# Fitting an antibody to a charged helical surface

The helical site on this DUF2312 domain-containing protein from Rhodobacterales posed a mixed chemical problem. Glutamates and arginines lay among tyrosines and aliphatic side chains, so an antibody Fv had to cover nonpolar surface while accommodating charges of both signs.

Target sequence: MSELSNTQKRELIYVSERIKEIAVEKARLEEIRDTLDAGTKDLTESERRQRIYAVERLRRLDDERVEALALRRSYLDDA

Starting Fv: VH: QVQLVQSGAEVKKPGASVKLSCKASGYKFKFFYLHWVRQAPGQSLEWLGWINPNSGETQYSQKFQDRVTITRDTSARTSYMELSSLRSGDTAVYFCARGSFFGRPGILDYWGKGTLVTVSS VL: DIQMTQSPDSLAVSLGERATINCKSSQSLLDFLSGTNYLAWYQQKPGQPPKVLIYWASKRDSGVPDRFSASGSGTDFTLTISSLQAADVAVYYCHQTYQSPLTFGQGTKVEIK

Here is the predicted structure of the unmutated complex.
């Protein structure tokens, strides 16, 4: 019925690319977390902060992915 | 034609509260965070917080956390910001701005014209 | 909080000449995951809201003239106006979007000499 505006088309491209970036970023964060968890020593303060960051960021990326997929679907349904 | 239309100027006395509105149009309201930013006369910009219009989740600057409340009405595509216990230092223009969705908060790509709040005895 | 410090506070430049504004953050704004610097530049003219010029330290927003460019990484960032025009008289702000609270620099006023 209605077509996407030029602004909406750019937003669809950006959100689609963001979904791909999220997958890459999650893989990097999972590697960091898993590497720190596999060690046999207590973590340094720096390593502890890094692990906390990775876990928190992973949760935020999961939430972002859900919203990004919903936005993309909304644009594709409008097309 | 993303637009953010803000409510009119307010004059308040110390100790009062103010509630400002920001009506959005031209984009999918629930998918973009709305930020509130103020600017005192002759000074820099100061971030107050954001709201996720879909969930209602907010984050506030620690400086304002005990006095600011940001809300929204999704059906009206409107965000509200309430600041309580006003003092003369709260005299400023209050802006709402659309945040970028793309996983990186704080790129404020569309701004309202601002609402002047004057706090005087 | 990440402090953002701009220099100079004000700058007078002849029409057609180059204007350079510096911004320094108290912490790195570089995200190791994406390689992105979470730094934006805004232009604000009297009586108007800010307008984004540059995002992610170096990317021009749509419709921003080519005479605006920006560079930098980590803690040191630069905005350049290659040939100042009358329309560029404004206050310019850097803004970090790396962590809450999202802080702005104090601003740099650009005037015609």
């Amino acid at each position: 019925m209605s077509e996407l505006s030029n602004t909406q088309k750019r937003e669809l491209i950006y959100v689609s690319e963001r979904i791909k970036e999220i997958a890459v970023e999650k893989a990097r964060l999972e590697e960091i977390r898993d590497t720190l968890d596999a060690g046999t020593k207590d973590l340094t303060e720096s390593e502890r902060r890094q692990r906390i960051y990775a876990v928190e960021r992973l949760r935020r990326l999961d939430d972002e992915r859900v919203e990004a997929l919903a936005l993309r679907r909304s644009y594709l349904d409008d097309a | 034609q993303v637009q953010l239309v803000q409510s009119g100027a307010e004059v308040k006395k110390p100790g009062a509260s103010v509630k400002l509105s920001c009506k959005a149009s031209g984009y999918k309201f629930k998918f973009f965070y709305l930020h509130w930013v103020r600017q005192a006369p002759g000074q820099s910009l100061e971030w107050l917080g954001w709201i996720n219009p879909n969930s209602g989740e907010t984050q506030y600057s620690q400086k304002f956390q005990d006095r600011v409340t940001i809300t929204r009405d999704t059906s009206a595509r409107t965000s509200y910001m309430e600041l309580s216990s006003l003092r003369s230092g709260d005299t400023a223009v209050y802006f709402c701005a659309r945040g970028s969705f793309f996983g990186r908060p704080g790129i404020l790509d569309y701004w309202g014209k601002g609402t002047l709040v004057t706090v005087s005895s | 909080d990440i402090q953002m410090t701009q220099s100079p506070d004000s700058l007078a430049v002849s029409l057609g000449e180059r204007a350079t504004i510096n911004c320094k953050s108290s912490q790195s704004l570089l995200d190791f995951l994406s390689g992105t610097n979470y730094l934006a530049w805004y232009q604000q003219k009297p009586g108007q809201p800010p307008k984004v010029l540059i995002y992610w330290a170096s990317k021009r927003d749509s419709g921003v003239p080519d005479r605006f460019s920006a560079s930098g990484s980590g803690t040191d960032f630069t905005l350049t106006i290659s040939s100042l025009q009358a329309a560029d008289v404004a206050v310019y702000y850097c803004h970090q979007t790396y962590q809450s609270p999202l802080t702005f620099g104090q601003g740099t006023k650009v005037e015609i000499k």

All structures were computed, and each effect on binding was a prediction rather than a measurement. Antibody residues are marked HC (heavy chain) or LC (light chain) and numbered sequentially along each chain, not by an antibody scheme; unmarked residues belong to the target. Each candidate was built on, and compared with, the best design so far, called the template.

## 1. HC K28->P/F101->V

The pair HC K28->P/F101->V was predicted to diminish binding. In CDR-H1, HC K28 had rested against L71, S74 and Y75, with a hydrogen bond to S74 and a salt bridge to D78. In CDR-H3, HC F101 had covered V15 and L71. Proline cannot supply those polar bonds and valine has less reach than phenylalanine, but no reliable pose emerged and neither mutation was tested alone.

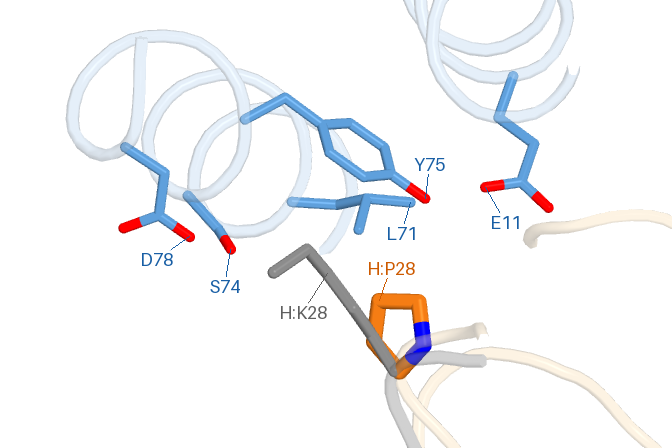
HC K28->P, with the old side chain in gray, the new one in orange, and target residues including L71, S74, Y75 and D78 in blue. Here and below, any dashes link polar atoms that lie close in one sampled model; the text goes by what most predictions agree on, which may be fewer bonds.

## 2. HC F31->K

Predicted binding was weaker with HC F31->K. This CDR-H1 ring had lain across A70, L71 and S74. The lysine variant could not be placed with confidence, although a charged side chain plausibly suited that largely nonpolar patch poorly.

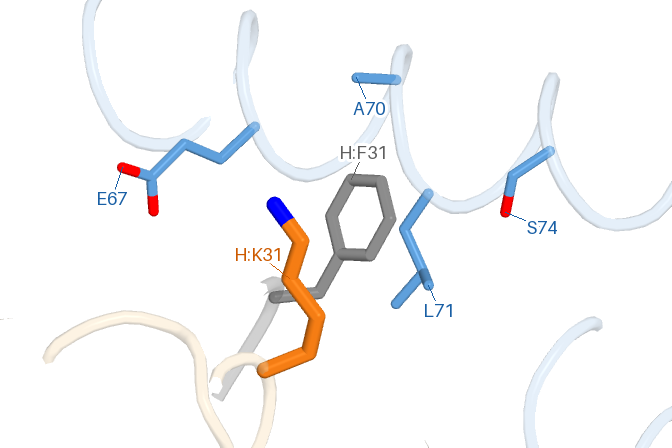
HC F31->K beside target E67, A70, L71 and S74.

## 3. HC R104->V

HC R104->V, in CDR-H3, was expected to hurt. The arginine had no consistent partner on the target and the mutant's pose was uncertain, so contacts did not explain the result.

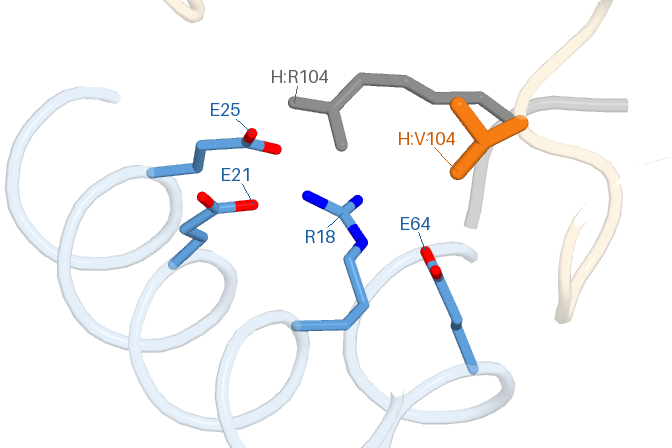
HC R104->V with target R18, E21, E25 and E64.

## 4. HC F101->L/R104->Y

Combining HC F101->L/R104->Y weakened predicted binding. Leucine replaced the ring that had met V15 and L71, while tyrosine replaced an arginine without stable contacts. With no dependable model of the complex, the loss could not be assigned to either mutation.

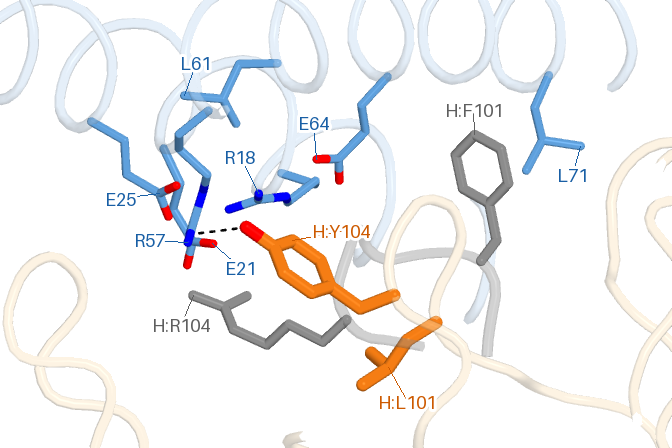
HC F101->L/R104->Y among target residues including R18, E21, E64 and L71.

## 5. HC F31->V

HC F31->V was predicted to diminish binding, leaving the starting Fv as the template. No trustworthy pose was obtained. Since valine is also nonpolar, the result suggested that hydrophobicity alone could not replace the ring over A70, L71 and S74.

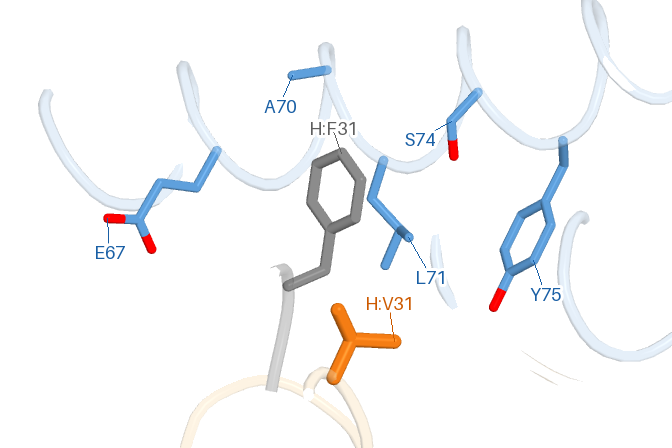
HC F31->V near target A70, L71, S74 and Y75.

## 6. LC L33->A/S62->W

LC L33->A/S62->W was expected to help, and both mutations entered the template. In CDR-L1, LC A33 kept the leucine's contact with L29 and its backbone hydrogen bond to R28, while packing against E25 passed to LC S34. In CDR-L2, LC W62 reached R10, where serine had made no lasting contact. HC F102 also picked up E67.

An indole offers a broad face to an arginine, which may have contributed, but the two mutations were not tested separately.

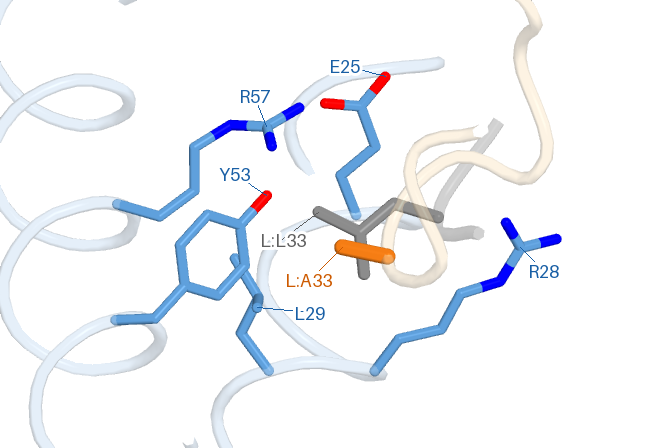
LC L33->A with target E25, R28, L29, Y53 and R57.

## 7. HC F102->V

Predicted binding was much stronger with HC F102->V, which was carried forward. The CDR-H3 phenylalanine had contacted V15, E64, E67, A68 and L71 in the template, and valine retained all but L71. Nearby, HC F101 traded Y14 for E64 and E67, HC P105 settled against R18, and HC R104 no longer sat close to the positive charge of R18. The smaller side chain probably let the whole loop seat more comfortably.

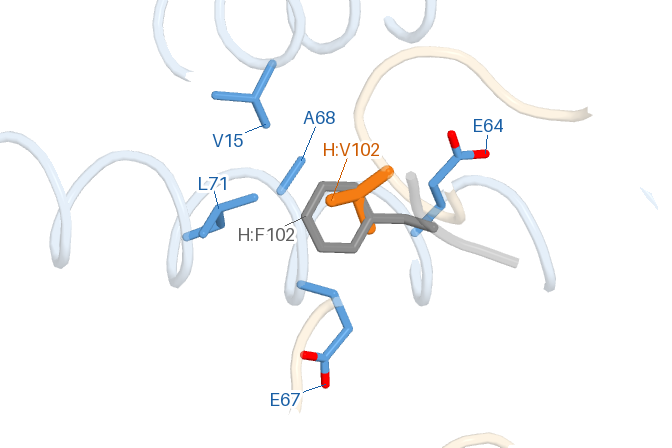
HC F102->V amid target V15, E64, E67, A68 and L71.

## 8. HC F31->L

HC F31->L was expected to hurt badly. The template's ring lay on A70 and L71, and the leucine variant gave no reliable pose. Even a large aliphatic side chain seemed a poor substitute for a flat aromatic one.

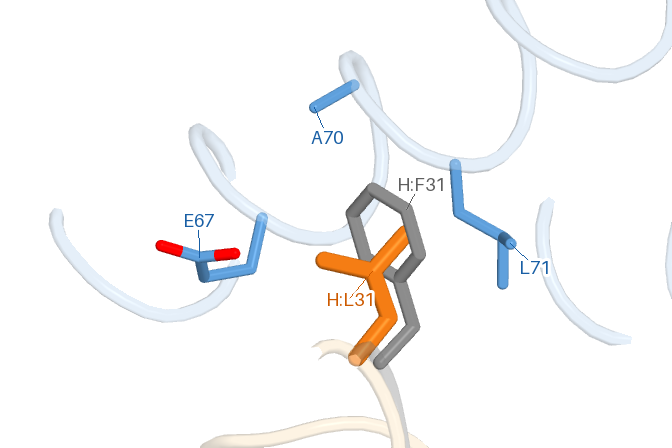
HC F31->L beside target E67, A70 and L71.

## 9. HC R104->K

HC R104->K was predicted to diminish binding sharply. In this template, the arginine packed against Y14 and hydrogen-bonded to it. Lysine instead lay against R18, bringing like charges together, while HC V102 lost V15 and A68 and HC P105 lost R18. Positive charge alone was apparently insufficient, and arginine's shape and hydrogen bonding may have mattered.

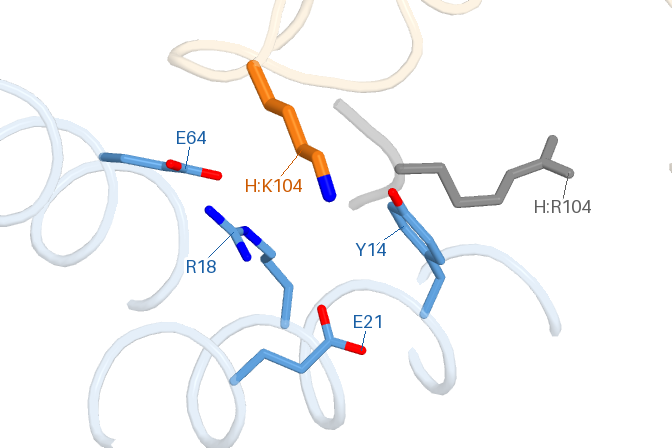
HC R104->K with target Y14, R18, E21 and E64, the old binder overlaid on the new pose.

## 10. LC Y55->M

The framework mutation LC Y55->M gave weaker predicted binding. Tyrosine had only grazed Y14, whereas methionine packed against it. HC V2 gained T7 and HC F101 gained V15, but HC R104 lost its hydrogen bond to Y14, HC V102 lost V15 and A68, and HC R98 approached the like-charged R10. These wider changes may have outweighed the added packing.

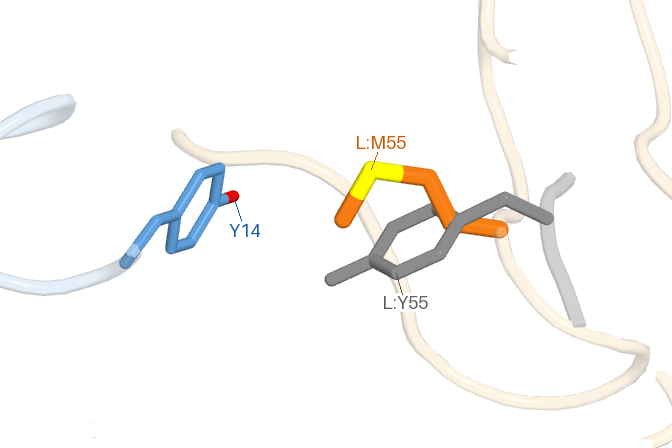
LC Y55->M next to target Y14.

## 11. HC F31->S/LC D31->R

Predicted binding was far weaker for HC F31->S/LC D31->R. Serine merely brushed L71, where the ring had covered both A70 and L71. LC D31, though close to the acidic E25, had formed a hydrogen bond to Y53 and a salt bridge to R57; arginine lost both and placed a positive charge near R57. Neighboring CDR-L1 residues gained contacts, but HC K28 let go of L71 and S74. Either mutation could have been costly.

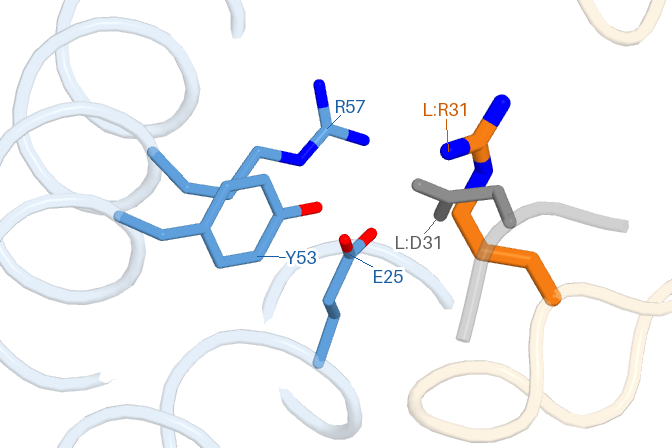
LC D31->R with target E25, Y53 and R57.

## 12. HC P105->T

HC P105->T was expected to hurt considerably. Proline had rested on R18, while threonine only skimmed R18 and E64. HC F101 moved from E64 and E67 to Y14, and HC V102 lost V15, although HC Y110 gained a hydrogen bond to T7. Proline's restricted backbone may have held CDR-H3 in a favorable shape.

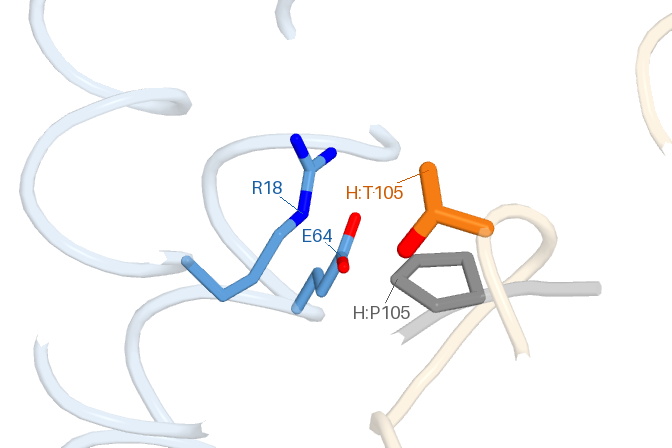
HC P105->T near target R18 and E64.

## 13. HC F31->I/LC Y55->W

Together, HC F31->I/LC Y55->W were predicted to diminish binding greatly. Isoleucine kept L71 but not A70. Tryptophan spread over I13, Y14 and E17, where tyrosine had scarcely reached Y14. The pose shifted, and HC K28 lost its packing against L71, S74 and Y75. The new contacts seemingly failed to offset a looser CDR-H1, though each mutation's share was unresolved.

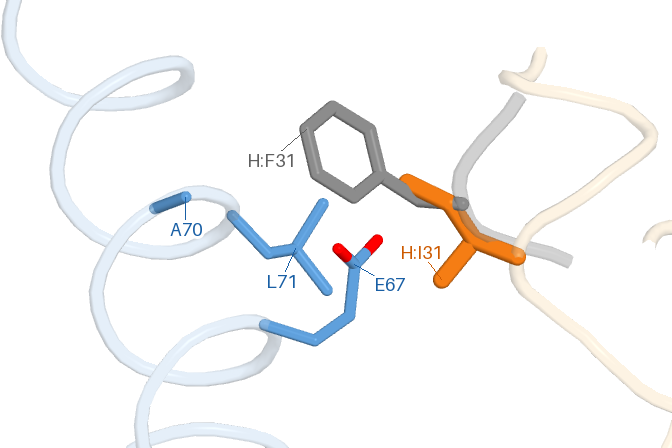
HC F31->I beside target E67, A70 and L71.

## 14. HC G103->V

HC G103->V was predicted to boost binding and joined the template. This CDR-H3 glycine had made only glancing contact with Y14, V15 and R18. Valine packed against E11 and Y14, plausibly filling unused space, and HC F31 regained S74. There were apparent costs: HC R104 lost its hydrogen bond to Y14, HC K28 lost L71, HC F101 lost E67, and HC D109 came near the acidic E11.

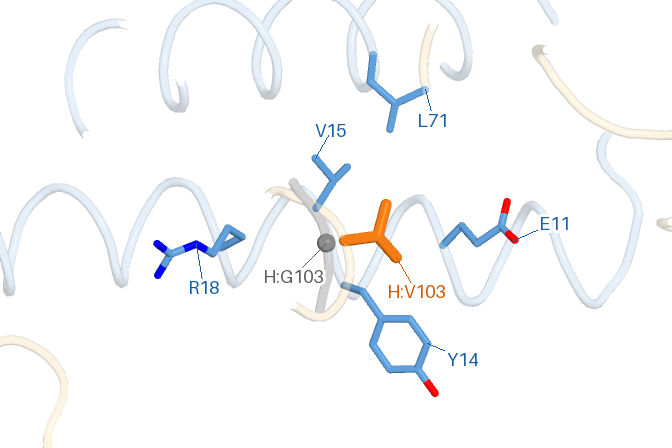
HC G103->V among target E11, Y14, V15 and R18.

## 15. HC V102->F/LC W62->S

The double reversion HC V102->F/LC W62->S weakened predicted binding, so the template stood. Phenylalanine kept E67 and A68 but exchanged E64 for L71, and serine hardly reached R10, where tryptophan had packed. HC K28 and HC F32 gained L71, while HC F31 lost S74. The result agreed with candidate 7 but did not isolate the value of LC W62.

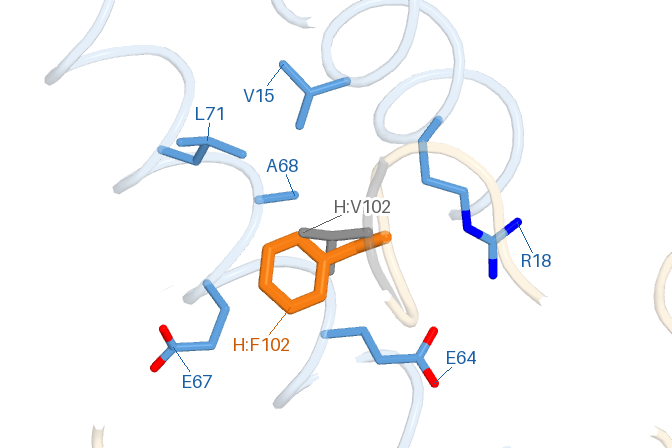
HC V102->F with target residues including E64, E67, A68 and L71.

## The resulting design

Candidate 14 was the best overall, carrying HC F102->V/G103->V and LC L33->A/S62->W. Its predicted binding was far stronger than that of the starting Fv, and its interface was modelled with confidence.

Final Fv: VH: QVQLVQSGAEVKKPGASVKLSCKASGYKFKFFYLHWVRQAPGQSLEWLGWINPNSGETQYSQKFQDRVTITRDTSARTSYMELSSLRSGDTAVYFCARGSFVVRPGILDYWGKGTLVTVSS VL: DIQMTQSPDSLAVSLGERATINCKSSQSLLDFASGTNYLAWYQQKPGQPPKVLIYWASKRDWGVPDRFSASGSGTDFTLTISSLQAADVAVYYCHQTYQSPLTFGQGTKVEIK

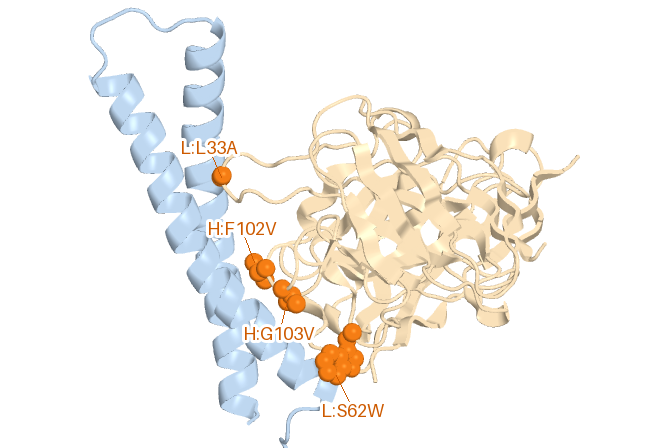
The final complex, with the target in pale blue, the antibody in pale orange, and side chains that differ from the start as orange spheres.

## What the target wanted from a binder

The predictions favored compact nonpolar side chains in CDR-H3: HC V102 against E64, E67 and A68, and HC V103 against E11 and Y14. They also favored keeping the arginine HC R104 on Y14, the rigid HC P105 on R18, and the aromatic HC F31 over A70, L71 and S74. Single mutations supported each preference.

Polar anchors surrounded this core. HC K28 bonded to S74 and D78, HC R98 paired with E11, and LC D31 hydrogen-bonded to Y53. LC F32, LC A33 and LC S34 lay against I32, L29 and E25, respectively, and LC W62 covered R10. None of these contributions was tested alone.

The predictions argued against aliphatic or charged replacements for HC F31, a bulky ring in place of HC V102, lysine as a stand-in for HC R104, and methionine at LC Y55. Added packing was no guarantee of stronger predicted binding, and had to be weighed against how the heavy-chain loops sat afterward.